# Fitting an antibody Fv to a bacterial toxin

This site on a bacterial toxin poses a mixed chemical problem. Its helices present many charged and polar side chains, while leucines and a tyrosine offer nonpolar surface nearby. A binder has to cover the greasy parts while giving partners to any polar groups it cuts off from water.

Target sequence: MHALFIELTPFERNRKQYLDDDAFRALQRILLENPEAGAVIANTGGLRKIRFADPRRGKGKRGGLRVIYYYWHRGAQCWLFTLYDKDELDDLSDEQRRRLKALLDAEINARETP

Starting Fv: VH: QVQLQESGPGLVKPSETLSLTCTVSGFNVALYDHHWVRQAPGKGLEWLGVIDILLITTYNTPFTSRLTISVDTSKNQFSLKLSSVTAADTAVYYCAREDYLALDHWGQGTLVTVSS VL: EIVLTQSPDFQSVTPKEKVTITCRASQSIGKDLHWYQQKPDQSPKLLIKHADTLHSGIPSRFSGSGSGTDFTLTINSLEAEDAATYYCQQDRAYPFTFGQGTKLEIK

Folding the sequences together gives this model.
Amino acid sequence: MHALFIELTPFERNRKQYLDDDAFRALQRILLENPEAGAVIANTGGLRKIRFADPRRGKGKRGGLRVIYYYWHRGAQCWLFTLYDKDELDDLSDEQRRRLKALLDAEINARETP
Amino acid sequence: QVQLQESGPGLVKPSETLSLTCTVSGFNVALYDHHWVRQAPGKGLEWLGVIDILLITTYNTPFTSRLTISVDTSKNQFSLKLSSVTAADTAVYYCAREDYLALDHWGQGTLVTVSS
Amino acid sequence: EIVLTQSPDFQSVTPKEKVTITCRASQSIGKDLHWYQQKPDQSPKLLIKHADTLHSGIPSRFSGSGSGTDFTLTINSLEAEDAATYYCQQDRAYPFTFGQGTKLEIK
Repeated sequence: MHALFIELTPFERNRKQYLDDDAFRALQRILLENPEAGAVIANTGGLRKIRFADPRRGKGKRGGLRVIYYYWHRGAQCWLFTLYDKDELDDLSDEQRRRLKALLDAEINARETP
Repeated sequence: QVQLQESGPGLVKPSETLSLTCTVSGFNVALYDHHWVRQAPGKGLEWLGVIDILLITTYNTPFTSRLTISVDTSKNQFSLKLSSVTAADTAVYYCAREDYLALDHWGQGTLVTVSS
Repeated sequence: EIVLTQSPDFQSVTPKEKVTITCRASQSIGKDLHWYQQKPDQSPKLLIKHADTLHSGIPSRFSGSGSGTDFTLTINSLEAEDAATYYCQQDRAYPFTFGQGTKLEIK
């Protein structure tokens, strides 16, 4: 069986900090139901951002997570790039978008290199 | 080849700001998470903090009010500033790169002494 | 904060012997434990990542094992160049923490 979700290292790091297994499965179910549920992020080459809230976490401030991912149509895969707490970061800056695009370009290039 | 090199003043006066730069080569600073770790003379390793690819920082608890980690992509560098230093901040300071969820490359370290 | 406790703090060993160093975590960290070697006046060097994966370029006499709270670094047939201080480190949760270190000396 081919993997439907590919975790890039920044996502794997931050998943350890923010999500238990049940929360991660819930996120995966959302993306399986609609891989294009997230809004396209301008100037990233097609990355998407989706809001995700785990009601079992986060005492105090009511916030959610933002998950950055790429939907690769040919393989029907979600490439999970990173996630962050919305209280740590407002809208993505032009510099952050350039960094995300560089990461996507590097991942695409690695998969297309013979 | 992947290399990291710390630079900055070796002597800092109490109450002033310790400022270090890590210059990297062989990889793009923008694509990795970057850490600072220090080691007081004769003591163990102490993790100070990290800056990720989205420029989000996480600092060890004792340093949250005094520590700033930043990246300058155009120079392929990342930096540390530690304000209001005391003799307890005397240590060897290391920069390190994270790859595959481990600190796979470290700088050589630089000794910073806090003294009048 | 996750506390890592290494054992022993210090060990004097004879070349060619098998050496075992342990690291115990104050709570379960899965396999999110890494081992570093620090020789005198040098920076730390990654030996073992994710509890049991040998890092590229590290001699096969080094191995790691464990998961959860109990971890072991093993050096089969110690060499003189292995005299160093060894640290375990966890990255399961912020802040990242190191063990206090285990110093190996050669008799």

The structures here are predicted, and every binding outcome is inferred from them rather than measured. Numbering runs sequentially along each chain, not by an antibody scheme. Binder residues are labelled heavy or light, and each variant is compared with the parent, the best design up to that point.

## 1. Light Y94T

Is the light Y94T variant predicted to bind more tightly than the parent?

Result: No, less tightly. Light Tyr94 in CDR-L3 rests against target Gln17, and with threonine there the complex cannot be modelled reliably. The short side chain probably cannot replace the ring's broad surface. Tyrosine stays.

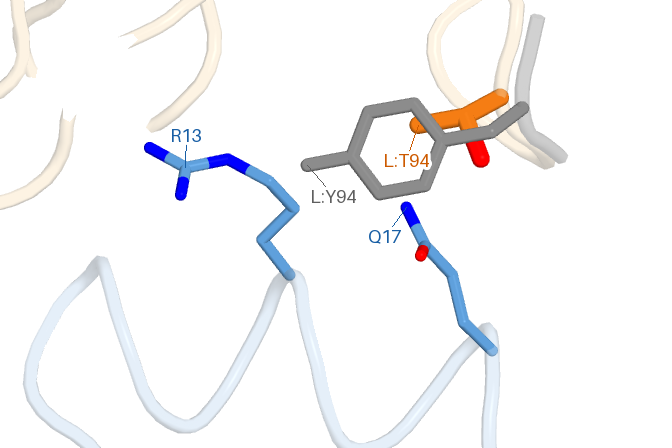
Light Y94T near target Arg13 and Gln17, with the old side chain gray, the new one orange and target residues blue. In every panel, a dashed line is a polar contact in that particular model; the text counts only contacts that most of the models share.

## 2. Heavy D52N

Is the heavy D52N variant computed to be a poorer binder than the parent?

Result: No, it is predicted to be a far better one. Heavy Asp52 in CDR-H2 only grazes target Asn14, and asparagine grazes both Asn14 and Arg99. Such faint contacts do not explain the gain, though a neutral amide may cost less to shield from water than a carboxylate. This variant becomes the parent.

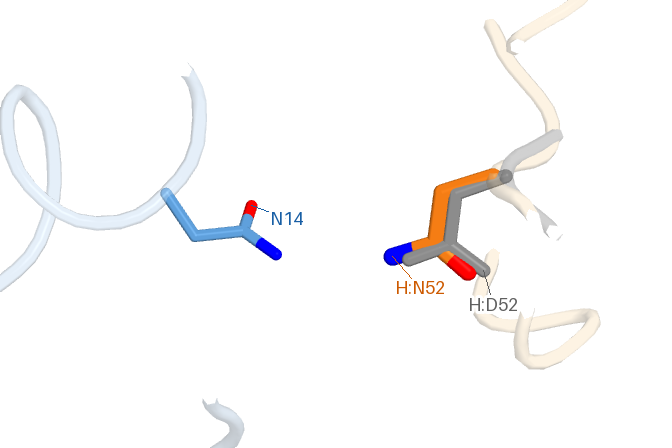
Heavy D52N beside target Asn14.

## 3. Heavy I53W

Is predicted binding preserved, improved or reduced following heavy I53W?

Result: Greatly reduced. Heavy Ile53 in CDR-H2 lies against target Pro10, and its backbone hydrogen-bonds to target Arg99. The tryptophan variant has no dependable placement on the toxin, suggesting that the indole is too large for this space. Isoleucine is kept.

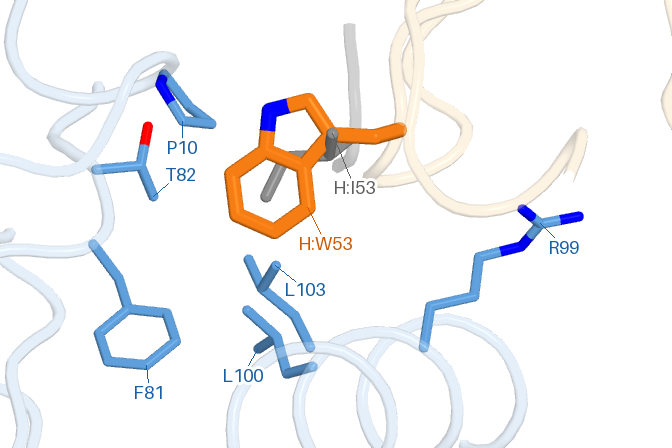
Heavy I53W among target Pro10, Phe81, Thr82, Arg99, Leu100 and Leu103.

## 4. Light D52S

Might the light D52S variant be expected to bind more poorly?

Result: No; predicted binding is similar. Neither residue at this CDR-L2 position keeps a contact with the toxin, which probably explains the tolerance. A salt bridge appears elsewhere, between light Asp91 and target Lys16, without evident benefit. The parent is unchanged.

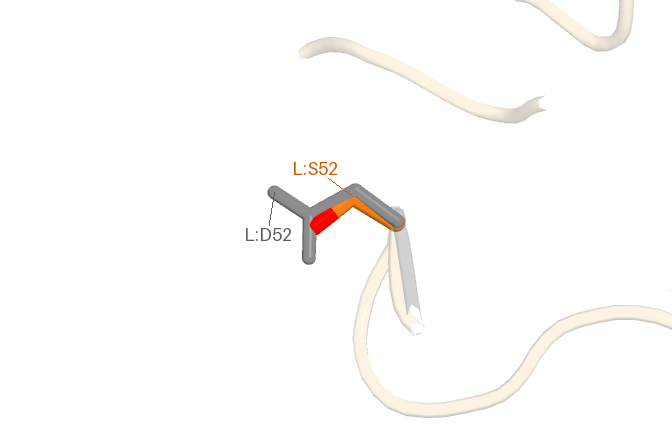
Light D52S, with no target residue near enough to draw.

## 5. Heavy V29M

Would heavy V29M be predicted to mature affinity?

Result: No, it erodes the computed affinity. Valine and methionine at this CDR-H1 position both just brush target Arg99, but contacts shift elsewhere. Heavy Asp33 gains a salt bridge to target Arg13 and heavy Tyr100 meets target Thr9, while heavy Leu101 loses its packing against target Thr9, Glu12 and Arg13. That loss plausibly outweighs the gains, and the parent stands.

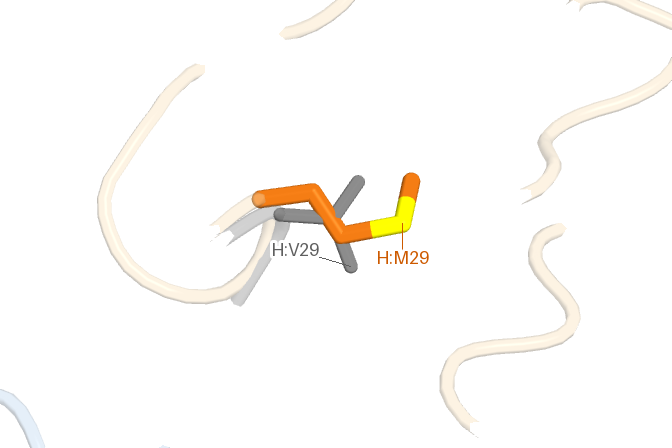
Heavy V29M, with no target residue in drawing range.

## 6. Heavy L55I

Does the heavy L55I variant bind more tightly than the parent in the prediction?

Result: No, about as tightly. Both isomers at this CDR-H2 position lean on target Arg99, so the altered branching seems unimportant. Light Asp91 gains a salt bridge to target Lys16, again with no clear advantage. Leucine remains.

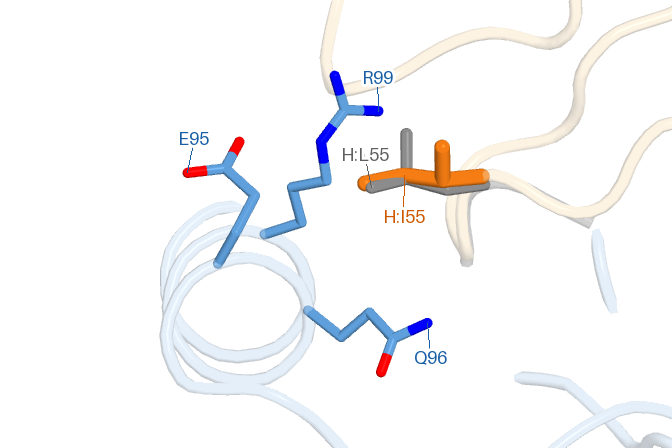
Heavy L55I beside target Glu95, Gln96 and Arg99.

## 7. Light D91R

Is the light D91R variant modelled as a poorer binder than the parent?

Result: Yes, it is predicted to be far poorer. Light Asp91 in CDR-L3 holds target Arg13 through a salt bridge, packing and a backbone hydrogen bond. The variant yields no trustworthy complex, likely because it puts a long, positive side chain next to target Arg13 and Lys16. Aspartate is retained.

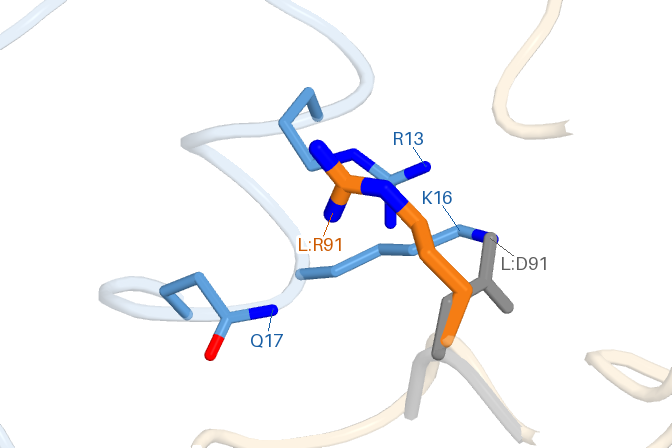
Light D91R, overlaid on the parent's pose, with target Arg13, Lys16 and Gln17.

## 8. Heavy L54N

Following heavy L54N, is computed binding preserved, improved or reduced?

Result: Sharply reduced. Heavy Leu54 in CDR-H2 nestles against target Thr82, Tyr84 and Leu100, with a backbone hydrogen bond to target Gln96. With asparagine, the binding geometry becomes uncertain. The two residues are similar in size, so the likely trouble is a polar amide in a largely nonpolar patch. The mutation is dropped.

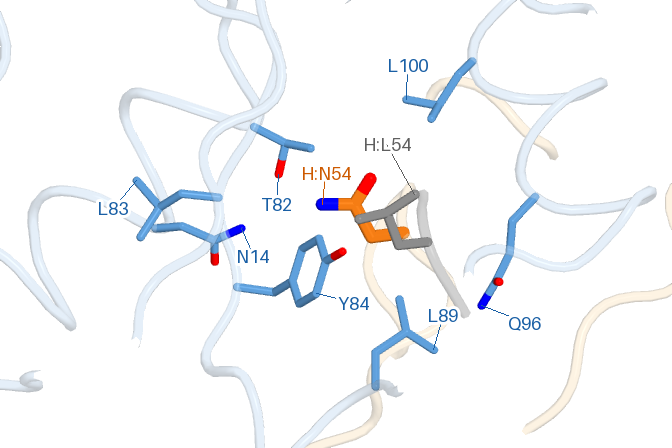
Heavy L54N, overlaid on the parent's pose, with target residues including Thr82, Tyr84, Leu89, Gln96 and Leu100.

## 9. Heavy D99A

Might poorer binding be expected from the heavy D99A variant?

Result: No; it is expected to bind better. Neither aspartate nor alanine at this CDR-H3 position touches the toxin consistently, so contacts offer no explanation. An indirect effect on the loop's shape or charge is possible. The new parent carries heavy D52N/D99A.

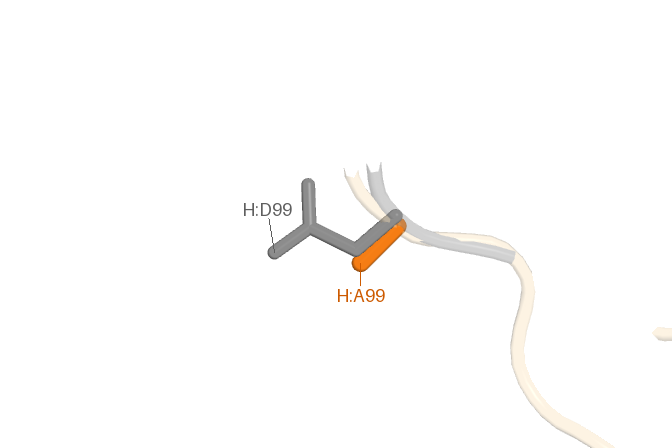
Heavy D99A, with no target residue close enough to show.

## 10. Heavy V29M

On the parent carrying heavy D99A, would heavy V29M be predicted to mature affinity?

Result: Yes, the computed affinity rises. Methionine, like valine, only skims target Arg99, so direct contact does not account for the gain. This time, however, heavy Leu101 keeps its packing. The parents here and in variant 5 differ only by heavy D99A, which suggests that this mutation lets CDR-H3 accommodate the methionine. Heavy V29M is carried forward.

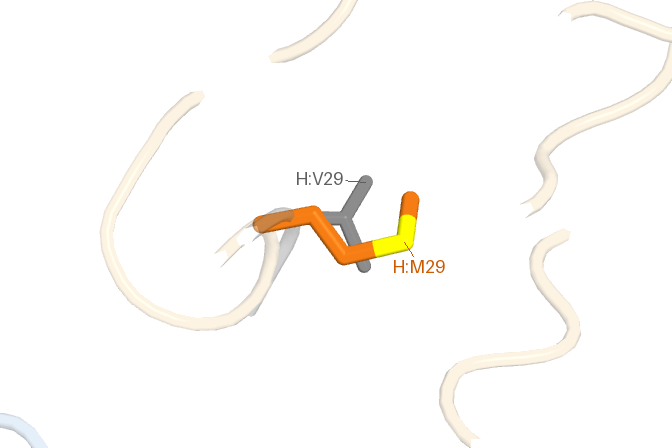
Heavy V29M, with no target residue near enough to appear.

## 11. Heavy D33N

Is the heavy D33N variant expected to bind more tightly than the parent?

Result: No, about as tightly. Both residues at this CDR-H1 position make only glancing contact with target Arg13, so this charge appears dispensable. The same acid-to-amide swap mattered greatly at heavy position 52, showing how much its effect depends on location. The parent stays.

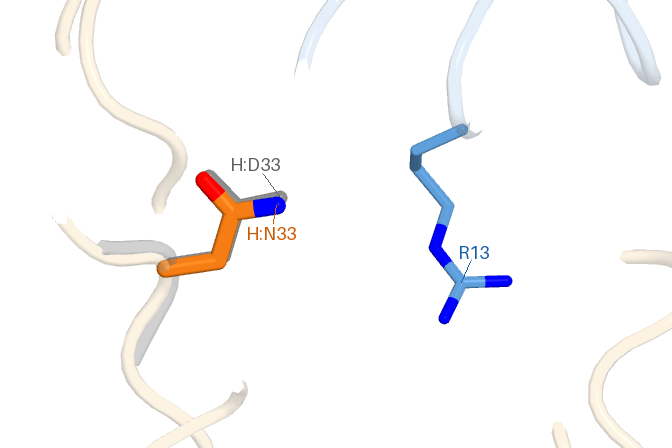
Heavy D33N near target Arg13.

## 12. Heavy L55W

Is the heavy L55W variant predicted to be a poorer binder than the parent?

Result: Yes, a much poorer one. Tryptophan in CDR-H2 still lies against target Arg99, as leucine does, but the backbone hydrogen bond from heavy Ile53 to that arginine disappears. Since isoleucine is tolerated here, the ring's bulk probably displaces the arginine or the loop. Leucine is kept.

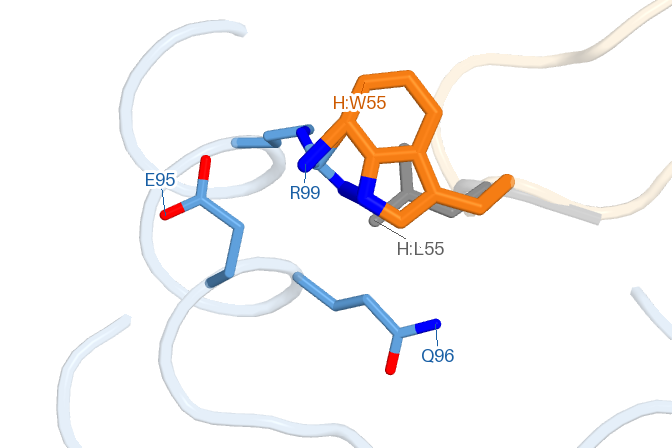
Heavy L55W beside target Glu95, Gln96 and Arg99.

## 13. Heavy L101Q

Is modelled binding preserved, improved or reduced by heavy L101Q?

Result: Strongly reduced. Heavy Leu101 in CDR-H3 fits against target Thr9, Glu12 and Arg13. Glutamine keeps only the Arg13 packing and adds hydrogen bonds to target Glu12 and Lys16. Those bonds may merely replace ones made with water, too little to repay the lost nonpolar contact. The mutation is not retained.

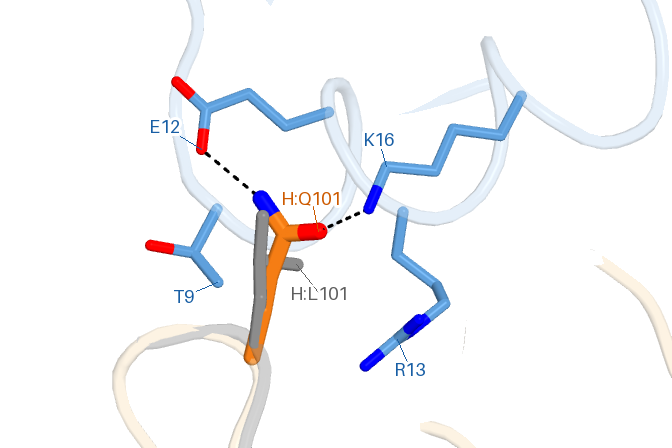
Heavy L101Q with target Thr9, Glu12, Arg13 and Lys16.

## 14. Light R92L

Might the light R92L variant be expected to bind less well?

Result: No; similar binding is expected. This CDR-L3 position hydrogen-bonds to target Gln17 through its backbone, and leucine preserves that bond. The side chain's charge therefore seems to matter little. The parent is unchanged.

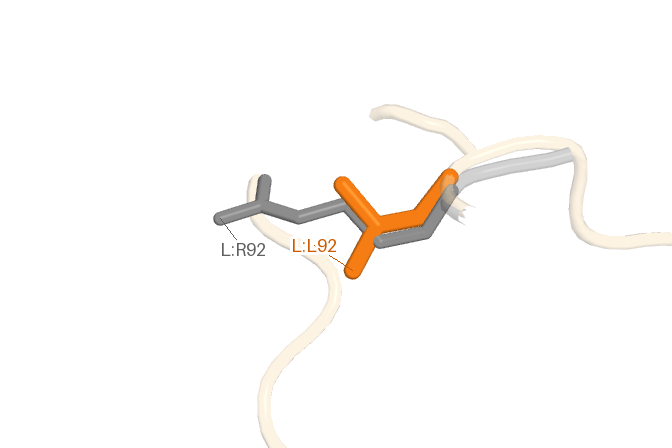
Light R92L, with no target residue close enough to draw.

## 15. Light A93S

Would light A93S count as an affinity-maturing mutation in the prediction?

Result: No, computed affinity stays flat. Alanine and serine at this CDR-L3 position both scarcely reach target Gln17, and the added hydroxyl finds no steady partner on the toxin. Alanine remains.

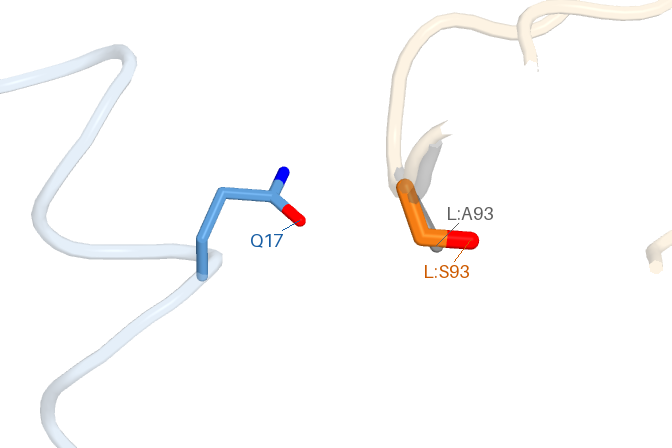
Light A93S near target Gln17.

## 16. Heavy I56L

Is the heavy I56L variant computed to bind more tightly than the parent?

Result: No, about as tightly. Heavy Ile56 in CDR-H2 contacts target Tyr84, Glu88 and Leu89. Leucine keeps the latter two, while heavy Leu54 loses its contact with target Leu89. The remaining nonpolar coverage is apparently enough. The parent stands.

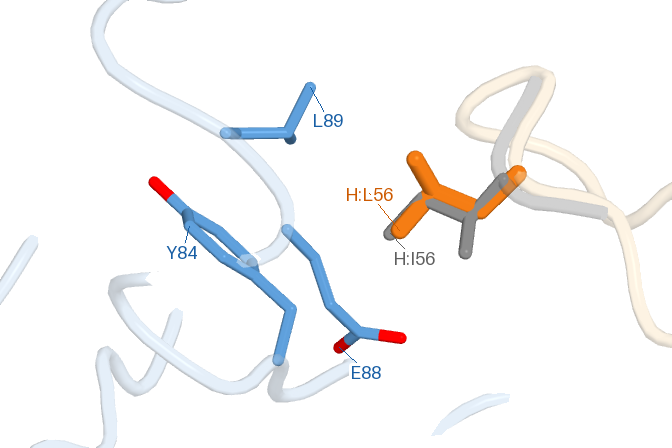
Heavy I56L with target Tyr84, Glu88 and Leu89.

## The best design

The best design is variant 10, heavy V29M/D52N/D99A, with the light chain unchanged. It is predicted to bind far better than the starting Fv, and its interface is modelled with confidence.

Final Fv: VH: QVQLQESGPGLVKPSETLSLTCTVSGFNMALYDHHWVRQAPGKGLEWLGVINILLITTYNTPFTSRLTISVDTSKNQFSLKLSSVTAADTAVYYCAREAYLALDHWGQGTLVTVSS VL: EIVLTQSPDFQSVTPKEKVTITCRASQSIGKDLHWYQQKPDQSPKLLIKHADTLHSGIPSRFSGSGSGTDFTLTINSLEAEDAATYYCQQDRAYPFTFGQGTKLEIK

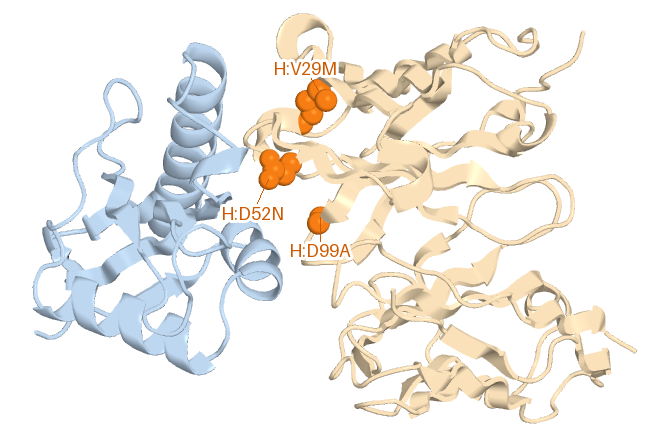
The whole final complex, with the target pale blue, the binder pale orange and the side chains that differ from the start as orange spheres.

## What this target wants

The predictions favor medium-sized aliphatic side chains along CDR-H2. Heavy Ile53 meets target Pro10, heavy Leu54 and Ile56 cover the patch around target Tyr84 and Leu89, and heavy Leu55 rests on target Arg99. That arginine also hydrogen-bonds to heavy Thr73 and the backbones of heavy Ala30 and Ile53. Either leucine or isoleucine serves at heavy 55 and 56, whereas tryptophan at heavy 53 or 55 and asparagine at heavy 54 are strongly disfavored.

Along the helix bearing target Arg13, the predictions favor acidic partners combined with packing. Light Asp91 and heavy Glu98 pair with that arginine, light Phe96 lies against it, and light Asp32 pairs with target Lys16, although of these only light Asp91 is tested by mutation. Leucine suits heavy 101, and tyrosine suits light 94 beside target Gln17. Avoid reversing the charge at light 91, or replacing heavy Leu101 with glutamine or light Tyr94 with threonine.

Away from the main contacts, the predictions favor neutral asparagine at heavy 52 and alanine at heavy 99, with methionine at heavy 29 only once that alanine is present. Removing an acid is no general remedy, since it changes little at heavy 33 or light 52. The favored design keeps the main contact residues and adjusts their neighbors.